Researcher: The target is acylphosphatase from an unclassified Geomicrobium: MIIKKQMVASGRVQGVGFRQFVYEEAKKHHLYGSVRNRNDGAVDIEVEGTNEKVTEWVTRIKQGNGFSEIRELTSQETDEINHNKTFSIRYD

The starting nanobody, numbered sequentially along its chain: EVQLVESGGGLVQAGESLRLSCAASGSITSIDEMGWYRQPPGKQREGVAAIFPGDIIRYAESVKGRFAISKANAKNTVYLQMNSLRPEDTAVYYCKVGNELESYWGQGTQVTVSS

Folding the sequences together gives this model.
Amino acid sequence: MIIKKQMVASGRVQGVGFRQFVYEEAKKHHLYGSVRNRNDGAVDIEVEGTNEKVTEWVTRIKQGNGFSEIRELTSQETDEINHNKTFSIRYD
Amino acid sequence: EVQLVESGGGLVQAGESLRLSCAASGSITSIDEMGWYRQPPGKQREGVAAIFPGDIIRYAESVKGRFAISKANAKNTVYLQMNSLRPEDTAVYYCKVGNELESYWGQGTQVTVSS
């Protein structure tokens, strides 16, 4: 089953290599979507993939890269993610 | 092209110290991170110590107070002083230099701490 989610990660998630970590793990799990920094210090994440792979990936990014710490990760289903069959780091 | 030259690994007894160094050469578009990661046996690679933009230094909790990272900007070299080593510090240690789009990794150097 393919699921589509929009998430917001807060905590020590900017300036610690988190976007690259999220991107690299998404590629390993064959997920599509994007990750970008927000102006308020949180990180926006869009993800599309099988429920199994998204769940595995969420578990991995919550463990962190050794420097990041997610204090809160909110998630909601979404109808549309514009990813062009890739996962990207956005800077807009 | 970017080349990373690591040195300083080896076998030591618990409580001893090691100093790792990593010199980066070549062209790098921009540097957001210079640091050290490690991969313990059977585990995922994880961050140990890194210098981020604004010279912000971060350490993994397990090494805080024992390890110290520093850099020599003129040489594009990053160092990791590892004091009070423990058997759980045993891992392959990797140097990383780069940014979110291009990152370069050293070949890894083995650090083994025996009890």

All structures and binding outcomes here are computational estimates, and none has been measured.

The first trial gives the binder valine in place of Phe52, in CDR2, and aspartate in place of Ser103, in CDR3. Phe52 rests against target Gly15, Val16 and Phe67; Ser103 hydrogen-bonds to target Gln20. What does this do to binding?

Modeller: It greatly weakens predicted binding, leaving no reliable pose. Valine may be too small for that nonpolar patch. The starting design remains the template, our best so far.

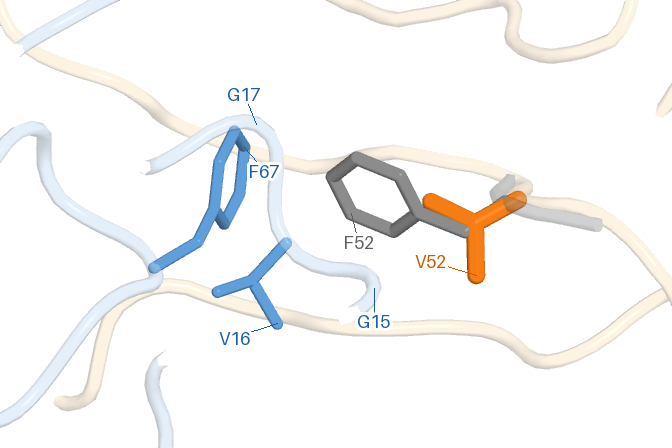
Valine in place of Phe52, overlaid on the earlier pose near Gly15, Val16 and Phe67, with old side chains gray, new orange and target residues blue. Dashes in these pictures mark polar contacts in a single prediction; the discussion ignores those that don't recur across predictions.

Researcher: Next come histidine in place of Arg58 and leucine in place of Glu100. Arg58 touches target Val16, Phe67 and the like-charged Arg12; Glu100 salt-bridges to target Arg19 and hydrogen-bonds to Tyr91. Is affinity expected to increase?

Modeller: No, little change is expected, so the template stays. His58 keeps Val16 and Phe67, while Leu100 meets target Arg19, Ile89 and Tyr91. Reduced repulsion and added nonpolar contact may offset the lost salt bridge.

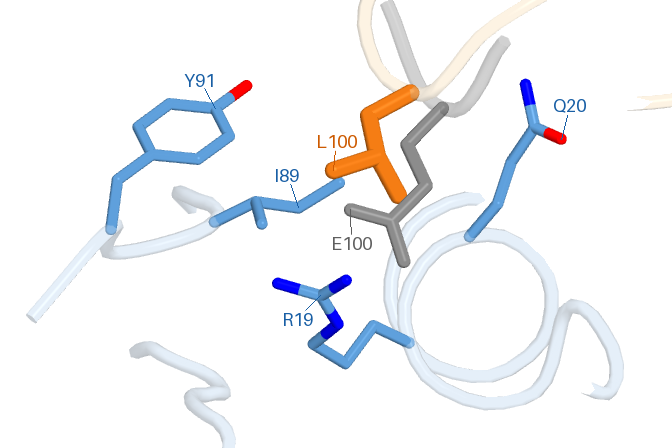
Leucine in place of Glu100, near target Arg19, Ile89 and Tyr91.

Researcher: How does binding shift with leucine in place of Phe52, aspartate in place of Glu100, and glutamate in place of Asn99, which grazes target Gln20?

Modeller: The prediction shifts far downward, and we drop all three. Without a dependable pose, contacts cannot explain why.

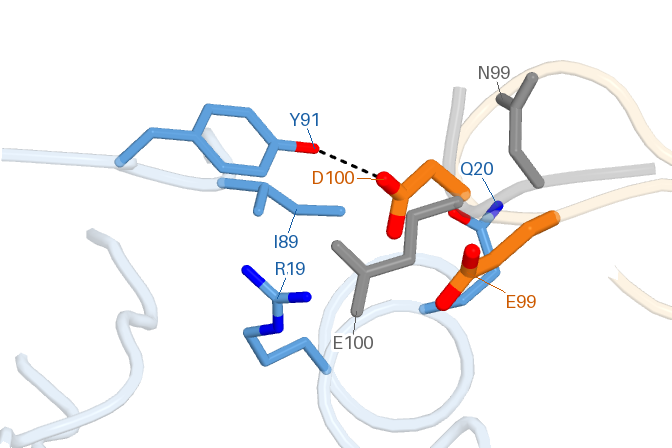
Aspartate in place of Glu100 and glutamate in place of Asn99, near target Arg19, Gln20 and Tyr91.

Researcher: Do isoleucine in place of Arg58 and serine in place of Glu100 compromise recognition?

Modeller: Yes, severely in the prediction, so neither stays. The pose is uncertain; perhaps serine gives up the salt bridge without leucine's compensating bulk.

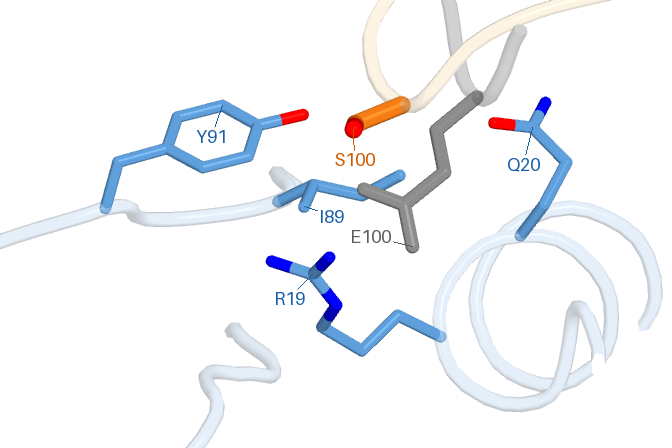
Serine in place of Glu100, near target Arg19 and Tyr91.

Researcher: Are tryptophan in place of Phe52, serine in place of Arg58 and glycine in place of Asn99 tolerated?

Modeller: No, much predicted affinity is lost, with no clear pose, and we discard them. Both CDR2 mutations reshape the surface facing target Val16 and Phe67, possibly spoiling the fit.

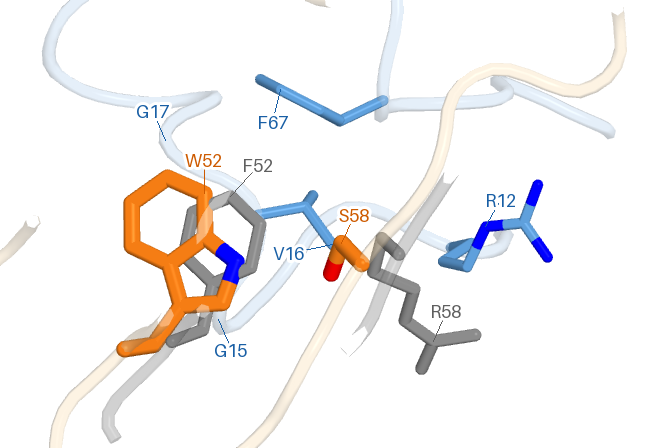
Tryptophan in place of Phe52 and serine in place of Arg58, near target Arg12, Val16 and Phe67.

Researcher: What about threonine in place of Phe52, with asparagine in place of both Glu100 and Ser103?

Modeller: Modelled binding is far weaker and the placement unresolved, so the template stands. Losing a ring and a charge together could be responsible.

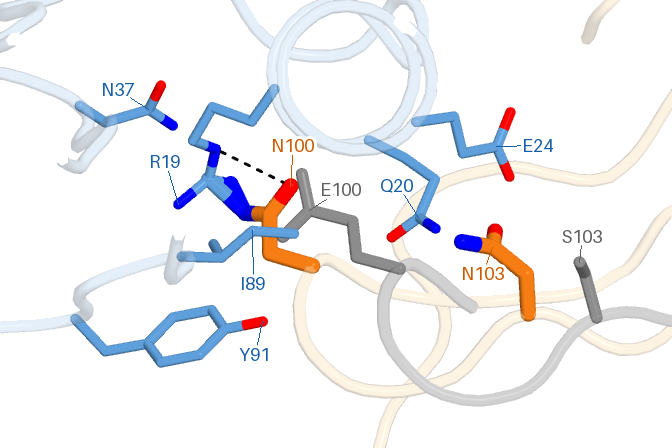
Asparagine in place of Glu100 and Ser103, near target Arg19, Gln20 and Tyr91.

Researcher: Take glycine in place of both Phe52 and Lys96, plus threonine in place of Ser103. Lys96 also hydrogen-bonds to target Gln20. Should affinity rise?

Modeller: No, a large decrease is expected, and none is kept. No convincing pose emerges, plausibly because the glycines remove two contacting side chains.

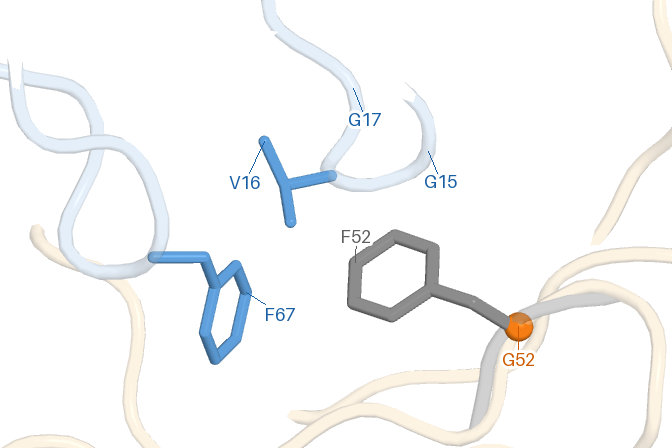
Glycine in place of Phe52, overlaid on the earlier pose near target Gly15, Val16 and Phe67.

Researcher: How does binding move with isoleucine in place of Ala50, which touches target Phe67, and tryptophan in place of Glu100?

Modeller: Sharply downward in the prediction, so we leave both behind. Either larger residue might crowd the interface, but the pose is too uncertain to tell.

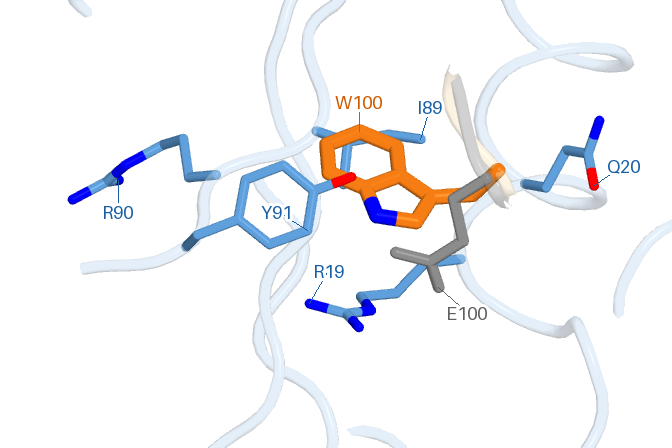
Tryptophan in place of Glu100, overlaid on the earlier pose near target Arg19, Ile89 and Tyr91.

Researcher: Does recognition suffer with tyrosine in place of Phe52 and isoleucine in place of Leu101, which brushes target Tyr91?

Modeller: Yes, predicted recognition declines and the pose is unreliable, so neither is retained. Tyrosine's hydroxyl may suit the nonpolar patch poorly.

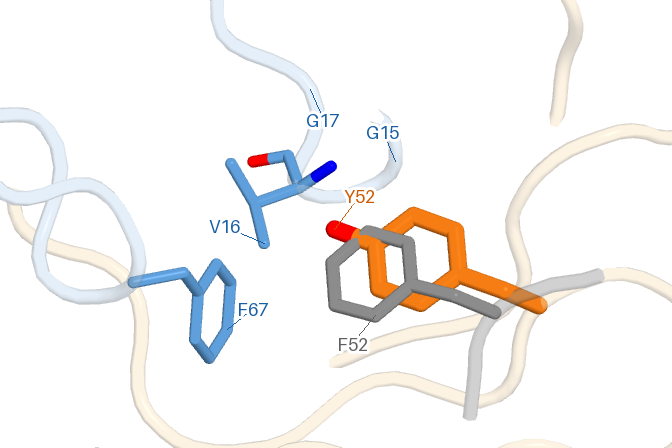
Tyrosine in place of Phe52, near target Gly15, Val16 and Phe67.

Researcher: Are leucine in place of Phe52 and aspartate in place of Glu100 tolerated with Asn99 intact?

Modeller: No, computed affinity falls steeply, without a settled pose, and the template holds. The earlier loss therefore did not require glutamate at 99.

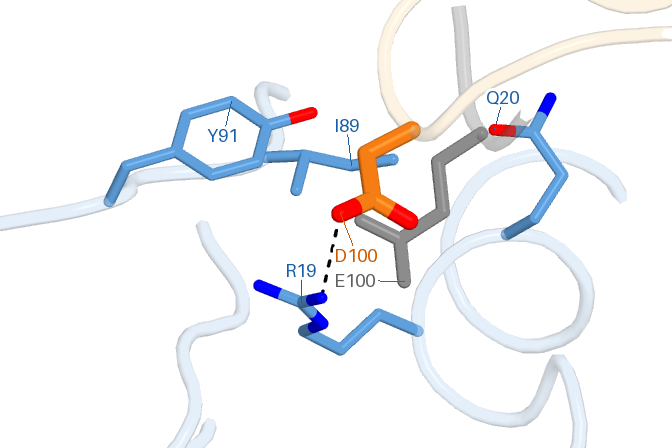
Aspartate in place of Glu100, near target Arg19 and Tyr91.

Researcher: What do proline in place of Arg58, beside target Arg12, and tryptophan in place of Ser103, the partner of target Gln20, do to binding?

Modeller: They greatly strengthen predicted binding, and this becomes the template. Pro58 touches only Phe67. Trp103 lies against target Gln20, Tyr23, Glu24 and Ile89, hydrogen-bonding to Glu24. Binder Trp105 also bonds to Glu24, and backbone hydrogen bonds link binder Asn99 to Gln20 and Glu100 to Tyr91, though Glu100 loses some packing with Arg19. The broad indole ring probably suits this helix face, but removing repulsion at 58 may contribute too.

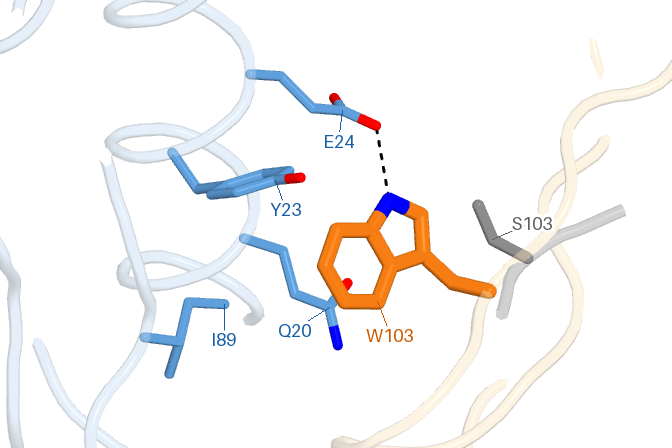
Tryptophan in place of Ser103, near target Gln20, Tyr23, Glu24 and Ile89.

Researcher: Now take leucine in place of Phe52, currently against target Val16 and Phe67, and lysine in place of Glu100, still paired with target Arg19. Is an increase expected?

Modeller: No, a large decrease is expected, so both go. Leu52 loses Phe67, and Lys100 only skims the target, perhaps repelled by Arg19. Binder Lys96 gains a salt bridge to target Glu24, but it and Asn99 lose their bonds to Gln20.

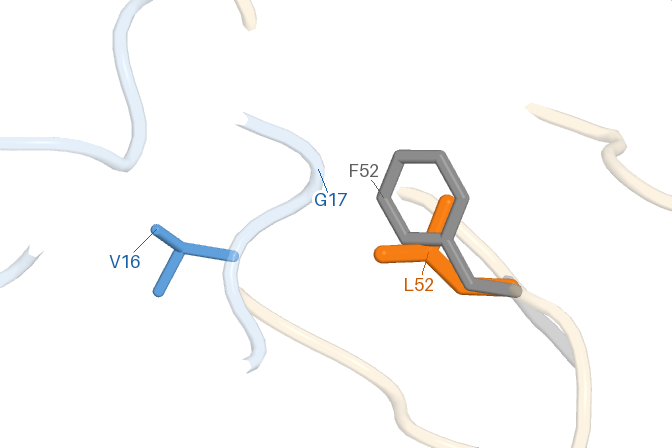
Leucine in place of Phe52, with the old binder overlaid on the new pose, near target Val16 and Gly17.

Researcher: How does binding shift with aspartate in place of Glu100, arginine in place of Leu101, now against target Tyr91, and threonine in place of Trp103, on the target helix?

Modeller: Far downward in the model; we keep the template. Asp100 retains the salt bridge and Arg101 still touches Tyr91, but Thr103 hardly reaches the helix, and the bonds from binder Lys96, Asn99 and Trp105 disappear. Losing tryptophan is the likeliest cause.

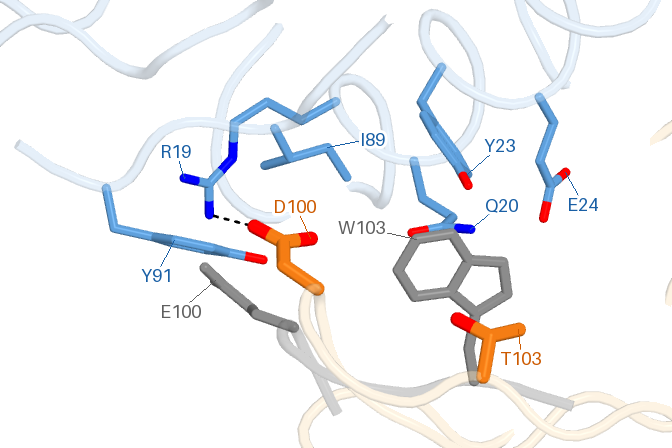
Aspartate in place of Glu100 and threonine in place of Trp103, near target Arg19, Tyr23, Glu24 and Tyr91.

Researcher: Consider serine in place of Pro53, which has no steady contact, and tyrosine in place of Pro58, which touches target Phe67. Is recognition compromised?

Modeller: No, predicted recognition improves, giving a new template. Tyr58 covers target Arg12, Val16 and Phe67, and binder Glu100 regains its packing with Arg19. Tyrosine seems to restore arginine's reach without its charge. Ser53 makes no lasting contact but could affect loop shape.

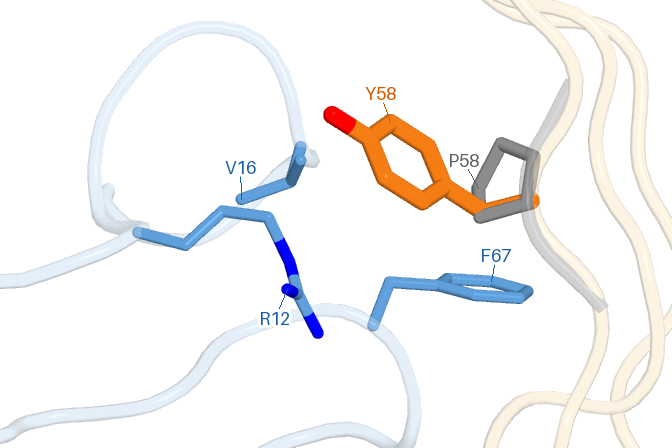
Tyrosine in place of Pro58, near target Arg12, Val16 and Phe67.

Researcher: Are lysine in place of Tyr59, serine in place of Glu100 and phenylalanine in place of Leu101 tolerated? Tyr59 lacks steady contacts, Glu100 engages target Arg19 and Tyr91, and Leu101 touches Tyr91.

Modeller: Yes, modelled affinity even improves, and all three enter the template. Ser100 loses the salt bridge but keeps the backbone bond to Tyr91, which Phe101 lies against. Lys59 stays clear of the target. Binder Lys96 loses its Gln20 bond, while framework Glu46 gains a salt bridge to target Arg60 and a hydrogen bond to Gly66's backbone. These gains may explain the result. Serine at 100 accompanied a loss earlier, so context evidently matters.

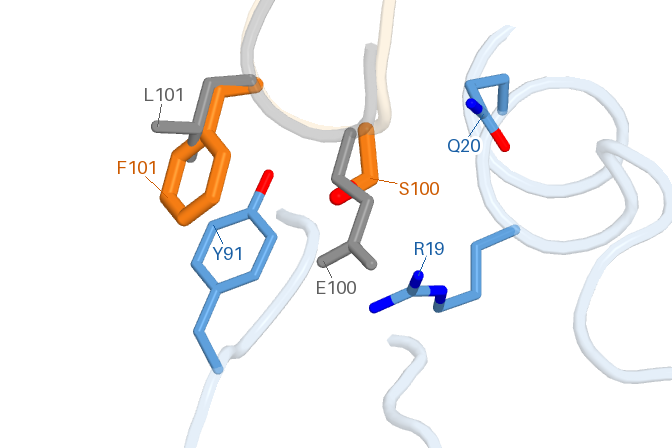
Serine in place of Glu100 and phenylalanine in place of Leu101, near target Arg19 and Tyr91.

Researcher: What happens with tyrosine in place of Phe52, against target Gly15, Val16 and Phe67, and leucine in place of Trp103, on the target helix?

Modeller: Predicted binding weakens greatly, with no trustworthy pose, so neither is adopted. Both apparent anchors change, and either could be responsible.

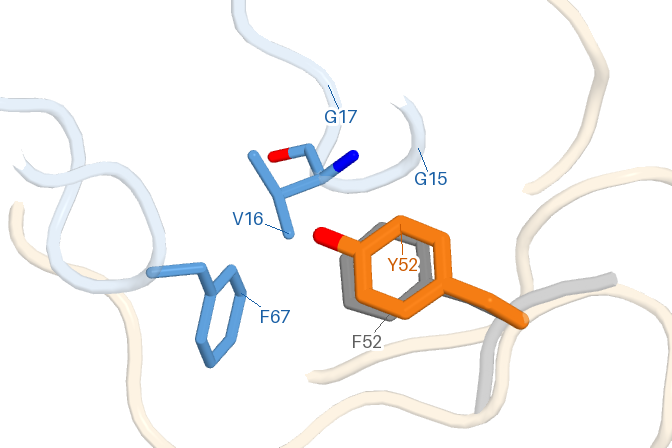
Tyrosine in place of Phe52, overlaid on the earlier pose near target Gly15, Val16 and Phe67.

Researcher: Should tyrosine in place of both Ser100 and Phe101, the pair at target Tyr91, raise affinity?

Modeller: No, a decrease is expected; the template stands. Both touch Tyr91 and Tyr100 reaches target Arg19, but the backbone bond at 100 and both Glu46 bonds vanish. The added bulk may nudge the binder aside.

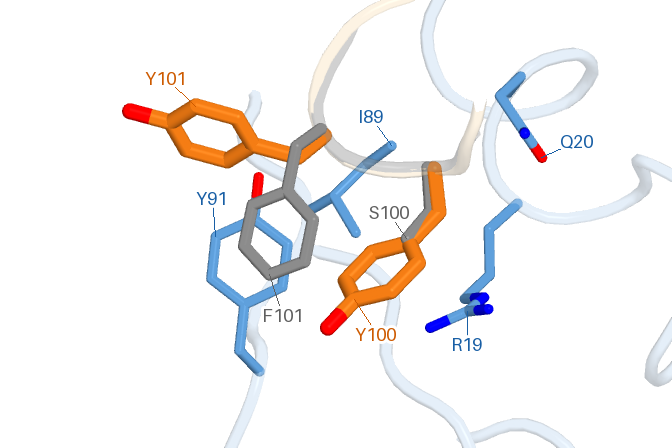
Tyrosine in place of Ser100 and Phe101, near target Arg19 and Tyr91.

Researcher: How does binding shift with histidine in place of Asn99, backbone-bonded to target Gln20, and glutamine in place of Trp103, its neighbor on the target helix?

Modeller: Steeply downward in the prediction, and we discard both. The pose is doubtful, but glutamine probably cannot replace tryptophan's broad surface.

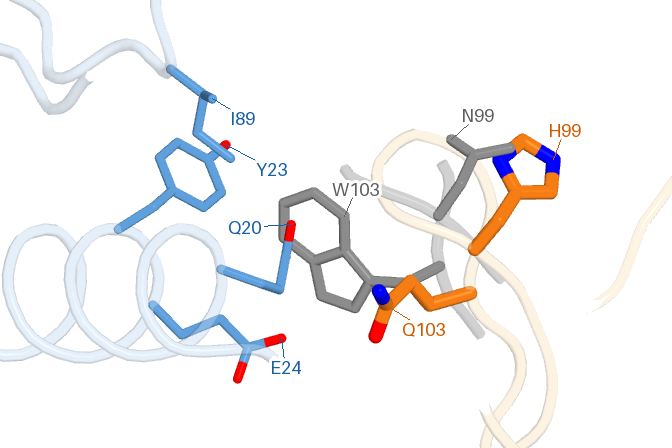
Glutamine in place of Trp103 and histidine in place of Asn99, near target Gln20, Tyr23 and Glu24.

Researcher: Do methionine in place of Tyr58, over target Arg12, Val16 and Phe67, and arginine in place of Asn99 compromise recognition?

Modeller: Yes, predicted recognition worsens, so neither stays. Met58 keeps the same partners, Arg99 keeps the backbone bond, and binder Lys96 regains Gln20, but both Glu46 bonds go. The local contacts don't explain the decline.

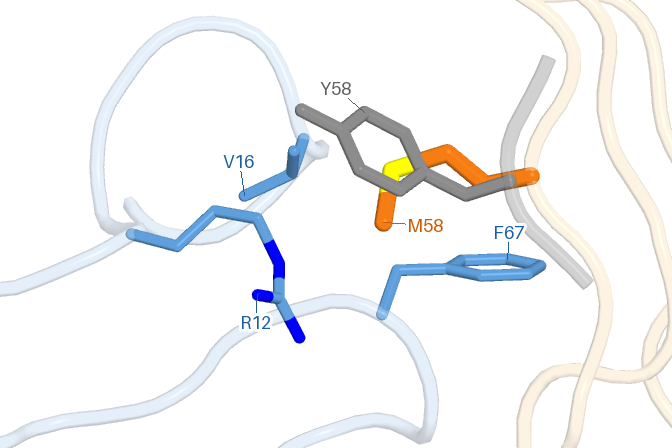
Methionine in place of Tyr58, near target Arg12, Val16 and Phe67.

Researcher: Which design is best overall, and what does this target want?

Modeller: The template carrying Ser53, Tyr58, Lys59, Ser100, Phe101 and Trp103, with a confidently modelled interface and far better predicted binding than the start: EVQLVESGGGLVQAGESLRLSCAASGSITSIDEMGWYRQPPGKQREGVAAIFSGDIIYKAESVKGRFAISKANAKNTVYLQMNSLRPEDTAVYYCKVGNSFEWYWGQGTQVTVSS

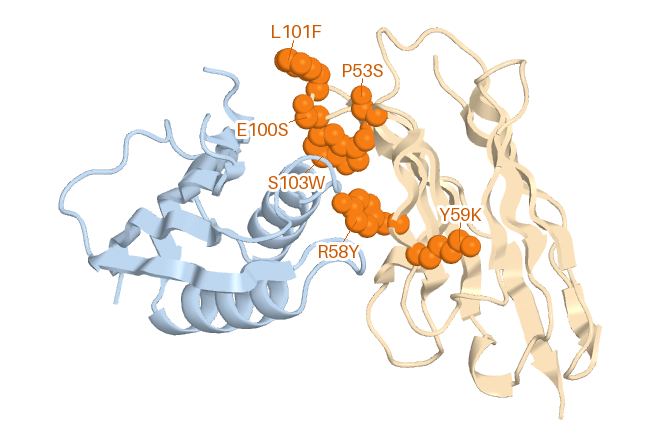
The final complex, with the target pale blue, the binder pale orange and side chains differing from the start as orange spheres.

The predictions favor aromatic side chains on three patches. Binder Phe52 and Tyr58 cover target Val16 and Phe67, with Ala50 and Tyr37 also meeting Phe67. Binder Trp103 spans the target's Gln20–Glu24 helix face, joining Trp105 in hydrogen-bonding to Glu24. Binder Phe101 rests on target Tyr91.

Around these, they favor backbone hydrogen bonds from binder positions 99 and 100, where a small serine suffices in the final design, and acidic Glu46 facing target Arg60. The salt bridge to target Arg19 appears dispensable.

They argue against replacing Phe52 or Trp103, since every such variant fares worse, and more tentatively against positive charge facing target Arg12 or Arg19. Because the mutations always come in combination, each individual preference remains an inference.